# Reading a Greasy Groove with Charged Edges: Binder Design on a Cyclic Nucleotide-Binding Domain

The target is a cyclic nucleotide-binding domain-containing protein from Candidatus Desantisbacteria. The site poses a mixed chemical problem. Much of it is nonpolar: leucines, valines and isoleucines on helices, with F31, F41, F66 and F118 adding aromatic rings. Water is a poor partner for such a surface, so a binder can gain by covering it. But charge is never far away. K44 and K45 are positive, while E14, E37 and E116 are negative, and exposed backbone in the loops offers polar partners too. A binder has to decide, position by position, whether to offer grease, charge or hydrogen bonds, and how large each side chain should be.

Target sequence: MAKKKSFTDISSVELHNLDAVLRGINFLAQFNLGELEKLIFRLKKISFKKGKTVVKEGEPGDSFYFISKGKVGVWIKKGLSKSLIRHLGPGEYFGEMALLTGSHRTATIIVEEDAEFFVLSKDNFREILLGNPFLMDMIMQTSEKRKTELIMEKGK

The starting binder is a small protein of 63 residues that meets the site with two helices.

Starting binder sequence: MSEEEESEEERFRRFLEEIEELYDLVQEYRERREDLSPEEKREYRRIFRRPLRALLREARRRQ

Computed backbone of the complex, before any changes:
Amino acid sequence: MAKKKSFTDISSVELHNLDAVLRGINFLAQFNLGELEKLIFRLKKISFKKGKTVVKEGEPGDSFYFISKGKVGVWIKKGLSKSLIRHLGPGEYFGEMALLTGSHRTATIIVEEDAEFFVLSKDNFREILLGNPFLMDMIMQTSEKRKTELIMEKGK
Amino acid sequence: MSEEEESEEERFRRFLEEIEELYDLVQEYRERREDLSPEEKREYRRIFRRPLRALLREARRRQ
């Protein structure tokens, strides 16, 4: 039987920058076969409409998100207002900082274009992604860059 | 847009499509697995491993 397509055809997905594409491909390249098999069996897929909040600053971190479609904004609290730090699109991920530290979300993620995510639980993130030293190194590097960005934005 | 940028974007979209298809196949397996014989379970695992192996080979291929 012909497979029904989702609400949004991936072939029409608009990619936001080449660096994100290249990072996504390099991320995939680091898996071994067993790890990738575990990943595919443990992923959840979730969709959010534009305007929805995916994770909220200050809440406990329980999941890692990989963006397959759409676009999100990364926001932080600055006094009584909030500040946009950056946008994320397909091939990028978020939610890693809280899981690496065992702490709370450091930013609020709000959907800017109808989005789909592959989601990995905290335990599966640690087992599959952090259990691979190359993937762990990549995720730690991203986390450090994002931590620096957060500090700089707060100091403005 | 350069030819390299278009090629890498197309390559990545293909990876996303393949991951989506594998995810759907996993959901089908989960719905059926209690009704499957051991031989059928082994066949499903073989079906998963071939496209996974191809996906890794392609991800590691240099332009």

No laboratory affinity measurement supports any verdict below; the structures and the outcomes are both computed. Each mutant is compared with the current lead, which at first is the starting binder.

## The second helix over L33, and the first helix at F118

What follows from trimming a leucine in the middle of the binder's second helix, L52A? This mutant is predicted to bind better than the starting binder, and it becomes the current lead. L52 packs against the target's L33, L36 and E37, whereas A52 only grazes the two leucines. Nearby, the binder's F48 picks up packing on E37 and I40. The smaller side chain may leave F48 freer to settle there, which would offset the lost leucine contacts.

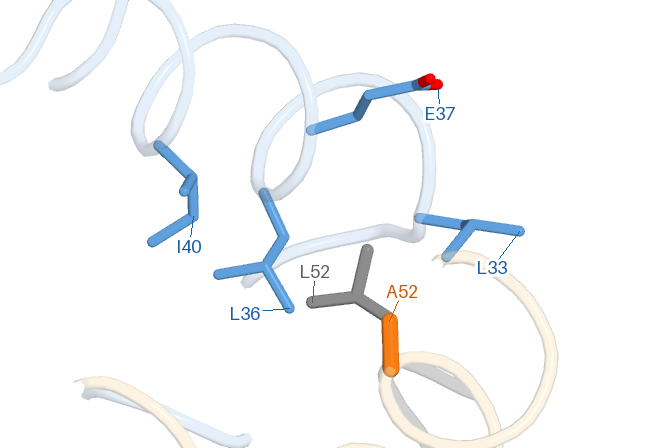
The L52A replacement with the old side chain in gray, the new one in orange and the target's L33, L36, E37 and I40 in blue. In every panel, a dashed line is a polar contact in that particular model; the text follows the consensus of the predictions, so the two can differ.

On the first helix, how does the binder respond to I19L, a swap between two nonpolar side chains of equal size? Computed binding goes down, and the lead stays as it is. Both I19 and L19 pack on the target's F118, a ring on a strand, so the direct contact survives. Elsewhere, F48 loses its packing on I40, while R30 gains packing on F41. These mixed shifts do not clearly explain the result.

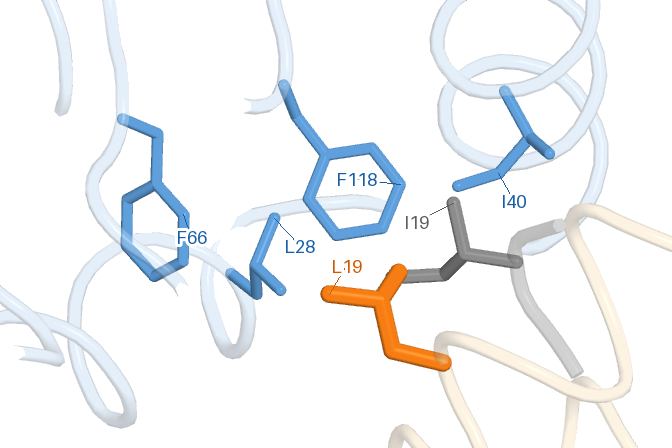
The I19L replacement beside the target's L28, I40, F66 and F118.

## The A29 to F31 turn and the V21 to I25 helix

Near the end of the second helix, can a tyrosine take over from an arginine, as in R60Y? The mutant is expected to be a much weaker binder, and it is set aside. R60's side chain hydrogen-bonds to the backbone of the target's A29 and F31, and it also packs on A29. For Y60 the model offers no dependable placement, so its own contacts cannot be read. Losing the arginine's paired hydrogen bonds is a likely part of the cost.

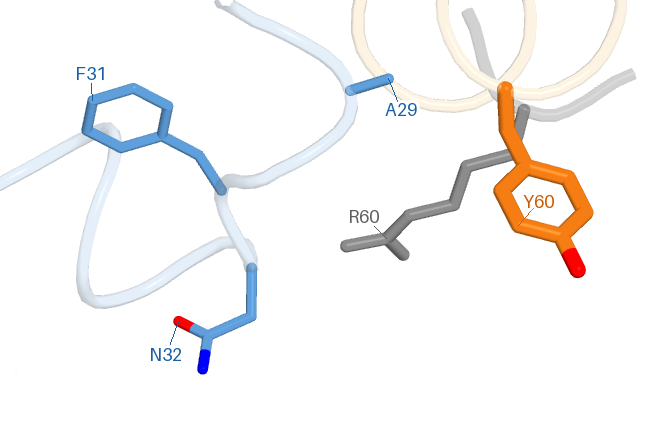
The R60Y replacement near the target's A29, F31 and N32.

What if a flexible methionine replaces an aromatic ring on the first helix, F12M? Predicted affinity falls, and the lead is kept. F12 packs across the target's V21, G24, I25 and G91, but M12 holds on to V21 alone. The narrower coverage of this nonpolar patch probably accounts for some of the loss.

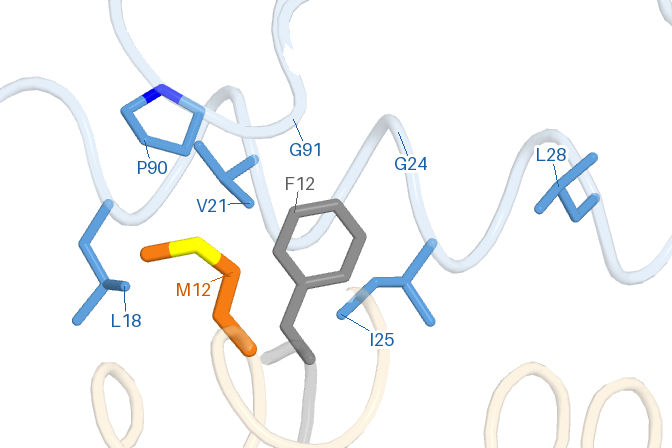
The F12M replacement among the target's L18, V21, G24, I25, L28, P90 and G91.

Back on the second helix, what does a polar side chain do at position 56, in L56Q? The modelled interaction gets much weaker, and the replacement is not carried forward. L56 sits against the target's F31, N32, L33 and L36, a largely nonpolar pocket. Q56 has no reliably modelled position, so no new contact can be credited to it. Glutamine's polar amide is probably a poor match for this greasy setting.

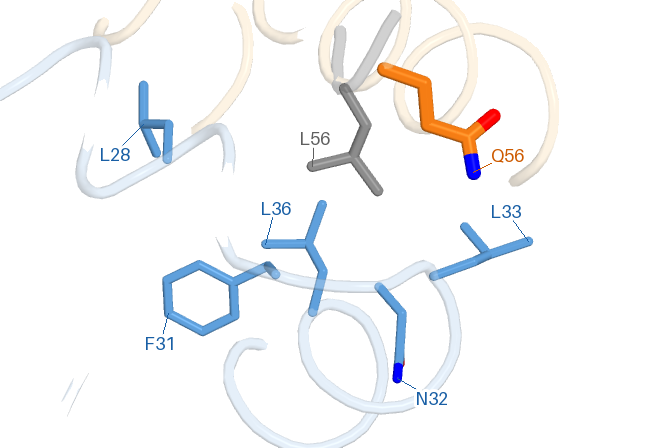
The L56Q variant laid onto the earlier design's pose, with the target's L28, F31, N32, L33 and L36.

## E37 and I40, then along the first helix

How much side chain does position 48 on the second helix need, judging by F48A? This mutant is predicted to bind far worse, so F48 stays. In the current lead, F48 packs on the target's E37 and I40. The pose of A48 is too uncertain to read contacts from, but alanine is much smaller than phenylalanine and has little surface with which to cover I40. That lost bulk is the likely problem.

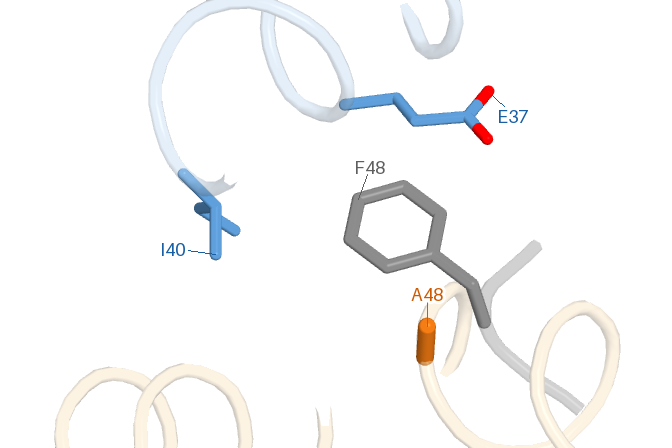
The F48A replacement beside the target's E37 and I40.

What happens when three nonpolar side chains on the first helix are reshaped together, F12L + F15I + V26A? Computed binding goes up, and all three replacements enter the new current lead. L12 keeps the target's V21, I25 and G91, giving up only G24. I15 keeps I25 but loses L28, and A26 keeps F41 but loses I40. Meanwhile the binder's R11 begins to pack on I25 and R30 on F41, though a salt bridge between R45 and the target's E37 disappears. Smaller side chains may simply fit this stretch more comfortably, but the three changes arrive together and none can be given the credit.

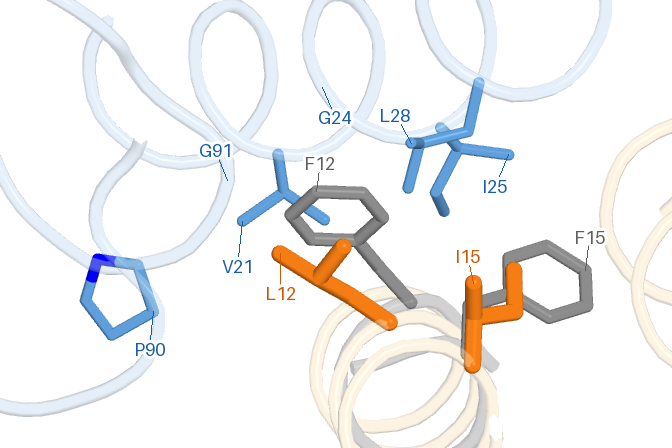
The F12L and F15I replacements with the target's V21, G24, I25, L28, P90 and G91.

Does I19L read the same way in this new setting? Here the mutant is predicted to bind about as well as the lead, which stays unchanged. I19 packs on the target's L28 and F118; L19 exchanges L28 for I40 and keeps F118. One nonpolar neighbour replaces another, which fits a near-even result. The contacts do not show why the same swap looks worse in the earlier lead.

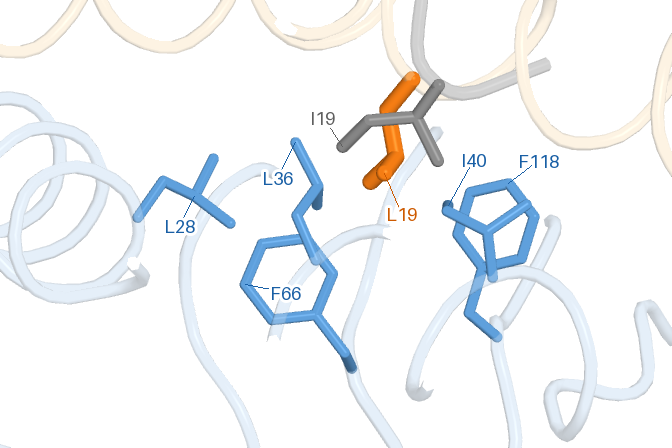
The I19L replacement in the new lead, with the target's L28, L36, I40, F66 and F118.

Three residues earlier on the same helix, what does a larger, aromatic side chain bring in L16F? Predicted affinity holds roughly level, and L16 is retained. Both side chains pack on the target's F66, S68 and P90, and F16 adds G91. The extra contact has no visible payoff, perhaps because leucine already covers the nonpolar part of this patch.

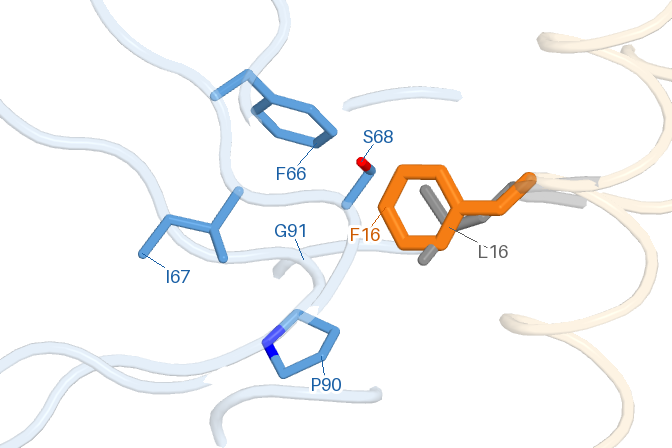
The L16F replacement near the target's F66, I67, S68, P90 and G91.

## Around F41, with the L33 and L36 pocket

What becomes of the binder when A26G + R30P + L56N are made together? It is expected to be a much weaker binder, and none of the three is kept. On the first helix, G26 and P30 are left with only slight contact with the target's F41, and P30 no longer has the arginine's hydrogen bond to that residue's backbone. On the second helix, N56 gains a hydrogen bond to the backbone of F31 but loses L56's packing on F31, N32, L33 and L36. The losses cannot be divided among the three, though the polar swap at position 56 echoes the large drop predicted for L56Q alone.

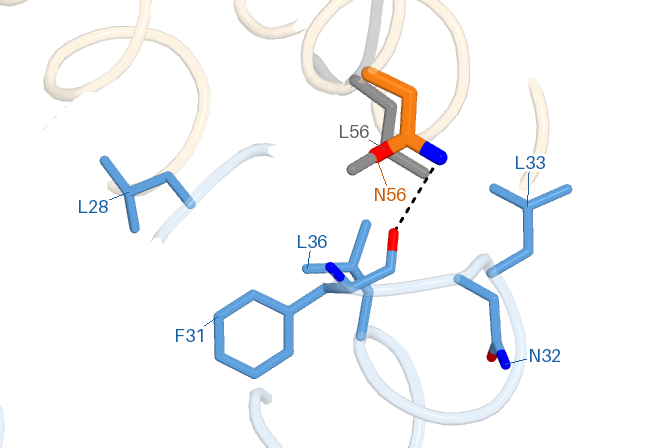
The L56N replacement from this mutant, with the target's L28, F31, N32, L33 and L36.

Must position 48 be aromatic, or does F48I serve as well? The modelled interaction is about as strong as before, and F48 stays in the lead. F48 now packs on the target's E37, I40 and F41, while I48 packs on F41 only. Other binder residues fill in: A26 reaches I40 and R49 reaches E37. Isoleucine still offers far more nonpolar surface than alanine, which may be why this swap is tolerated and F48A is not.

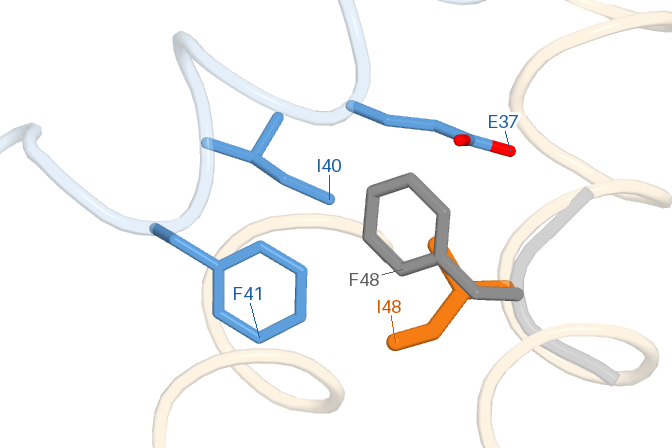
The F48I replacement with the target's E37, I40 and F41.

Can extra nonpolar bulk help in E5L + R30L + L56W? This mutant is predicted to bind far worse, and the lead stands. E5 packs on the target's L18 but lies near the like-charged E14; R30 packs on F41 and hydrogen-bonds to its backbone; L56 fills the pocket of F31, N32, L33 and L36. None of the three new side chains has a trustworthy modelled position. Tryptophan may be too large for a pocket that leucine fills, but with three changes at once that remains a suspicion.

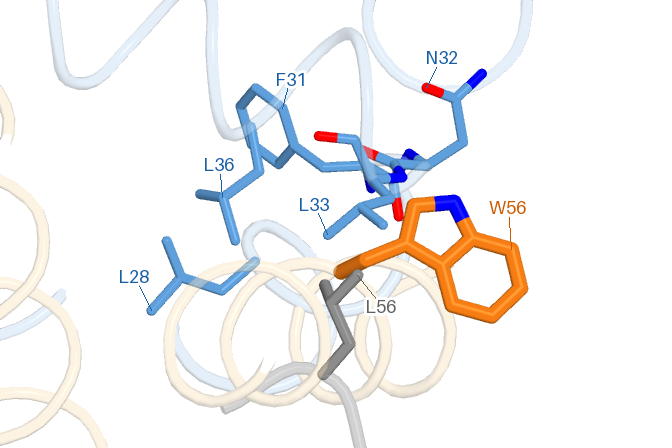
The L56W replacement laid onto the earlier design's pose, with the target's L28, F31, N32, L33 and L36.

Near the end of the first helix, does Y29H disturb the contact with F41? Computed binding is essentially unmoved, and Y29 remains. The tyrosine packs on the target's F41, whereas H29 merely brushes it. R49 gains packing on E37 elsewhere. The contact between Y29 and F41 therefore seems to contribute little on its own.

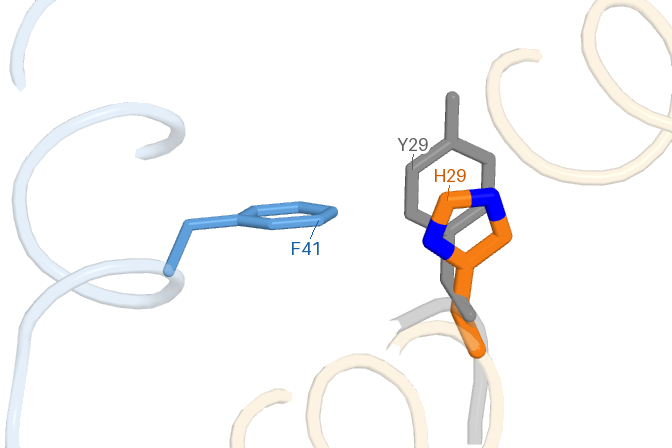
The Y29H replacement beside the target's F41.

## The outer contacts: L18, A29, I25 and F41

What do E4L + L22V + A59Q do as a set, two on the first helix and one on the second? Predicted affinity drops sharply, and all three are left out. L4 touches the target's L18 as faintly as E4 does, and V22 keeps L22's packing on I40. The clearest direct change is at position 59, where A59 packs on the target's A29 but Q59 hardly meets it. A longer, polar side chain may sit badly against that small alanine, yet the set does not isolate it.

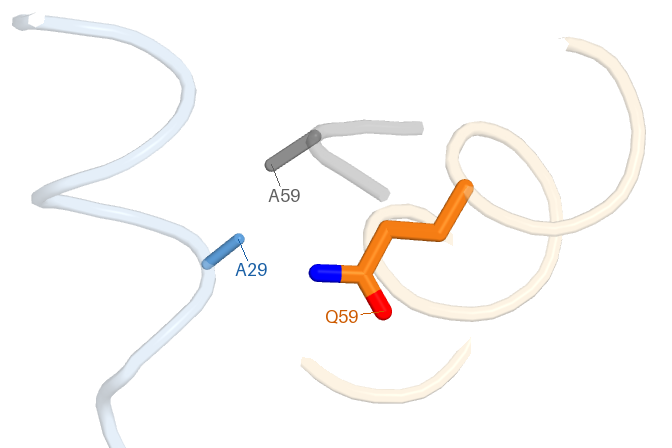
The A59Q replacement near the target's A29, with the old binder laid onto the new pose.

Does the positive charge matter at position 11 of the first helix, as tested by R11I? The mutant is predicted to be on a par with the lead, which keeps R11. Both side chains pack on the target's I25. The binder's E5 loses L18 and I15 loses I25, but these shifts bring no clear change in the prediction. The charge itself seems to matter little here.

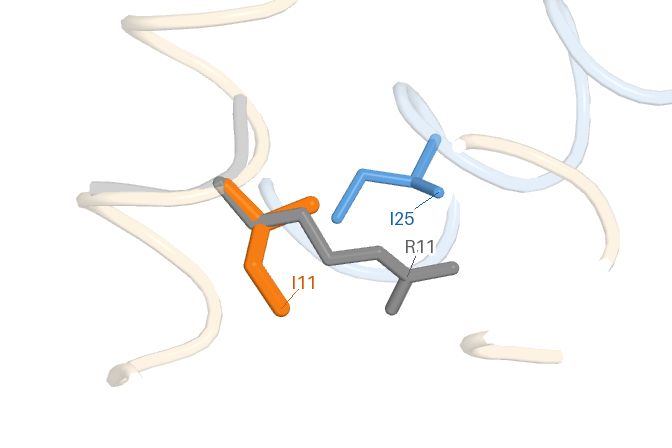
The R11I replacement beside the target's I25.

What is the combined effect of E5D + E6D + L16I, all on the first helix? Computed binding barely changes, and the lead is untouched. D5 still packs on the target's L18, and position 6 has no lasting contact before or after. I16 keeps S68 and P90 but gives up F66. The acidic swaps preserve charge and the third preserves nonpolar character, which suits a neutral result, although opposing effects could hide within the set.

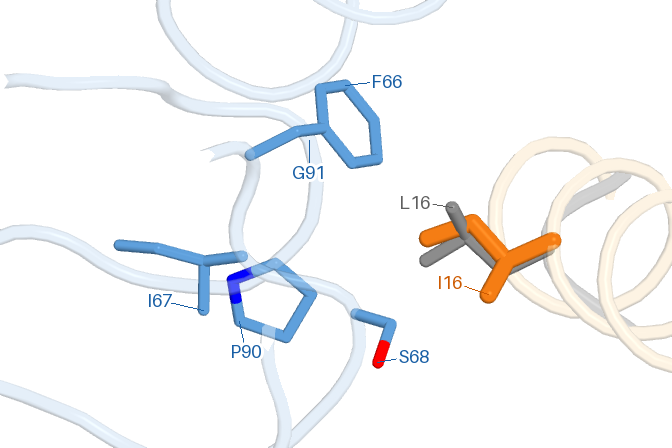
The L16I replacement near the target's F66, I67, S68, P90 and G91.

Can a purely nonpolar ring replace the arginine at position 60, R60F? This mutant is predicted to bind worse, so R60 is kept. F60 still packs on the target's A29, but phenylalanine cannot supply the side-chain hydrogen bonds that R60 makes to the backbone of A29 and F31. Those lost bonds are the likely cost, in keeping with the result for R60Y.

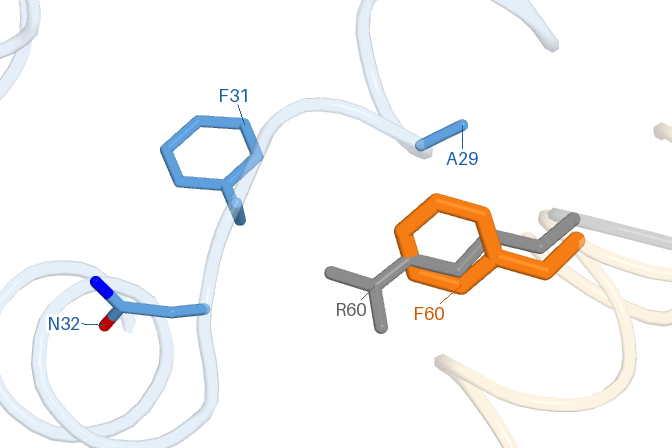
The R60F replacement with the target's A29, F31 and N32.

At the far end of the first helix, what does an uncharged, flexible side chain do in R30M? It is expected to be a stronger binder, and M30 joins the lead. R30 packs on the target's F41 and hydrogen-bonds to its backbone; M30 gives up the hydrogen bond but keeps the packing. The binder's R45 also forms a salt bridge with E37. Methionine's nonpolar side chain probably suits F41 well enough to outweigh the lost bond.

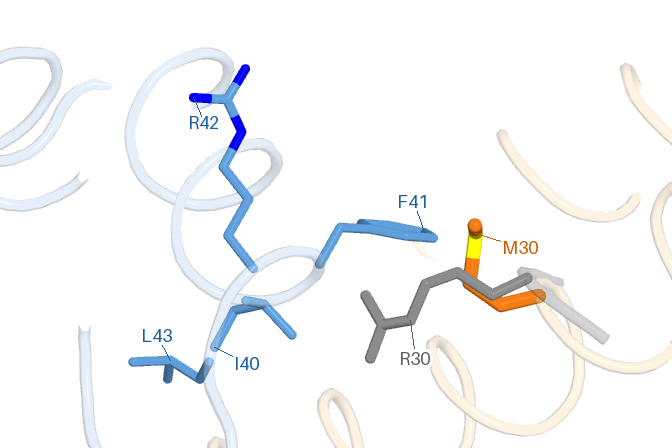
The R30M replacement near the target's I40, F41, R42 and L43.

## The finished interface

The last lead is the overall best, and it is predicted to bind far better than the starting binder. It carries F12L, F15I, V26A, R30M and L52A.

Final binder sequence: MSEEEESEEERLRRILEEIEELYDLAQEYMERREDLSPEEKREYRRIFRRPARALLREARRRQ

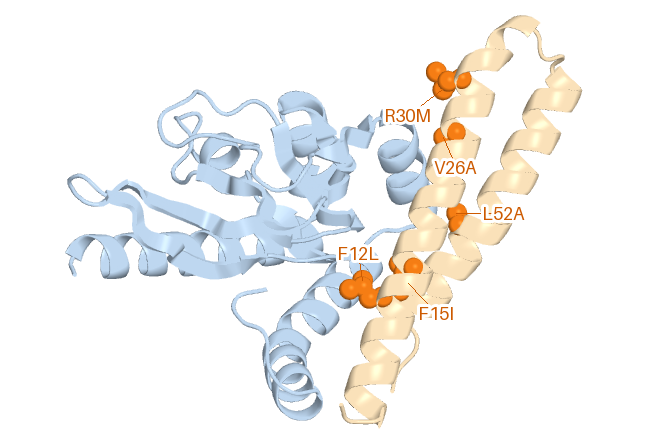
The whole final complex, with the target in pale blue, the binder in pale orange and the side chains that differ from the start as orange spheres.

## What this target wants from a binder

The predictions favor a nonpolar second helix with one well-placed arginine. Position 56 wants a leucine facing F31, L33 and L36: glutamine alone is predicted to cost a great deal, and the sets containing asparagine or tryptophan also fare badly, though those sets do not isolate it. Position 48 wants nonpolar bulk near I40 and F41; phenylalanine and isoleucine come out level, while alanine is far too little. Position 60 wants arginine for the backbone of A29 and F31, and neither aromatic replacement makes up for it.

More bulk is not always better. Alanine is favored over leucine at position 52. On the first helix, the set of leucine at 12, isoleucine at 15 and alanine at 26 is favored as a group, while methionine at 12 looks worse than phenylalanine in the earlier lead. At position 30, methionine is favored over arginine against F41.

Other positions are more forgiving. In the later lead, 11, 16, 19 and 29 accept the single swaps tried with little predicted change, although I19L looks worse in the earlier one. Y23 and E20 are never varied, but both meet K45 in the starting and final models, E20 through a salt bridge, so keeping them is the cautious choice.

What to avoid, then, is a polar side chain in the leucine pocket, a stripped-down position 48, and the loss of R60. Position 59, small against A29, also deserves care, though the evidence there comes only from a combined mutant.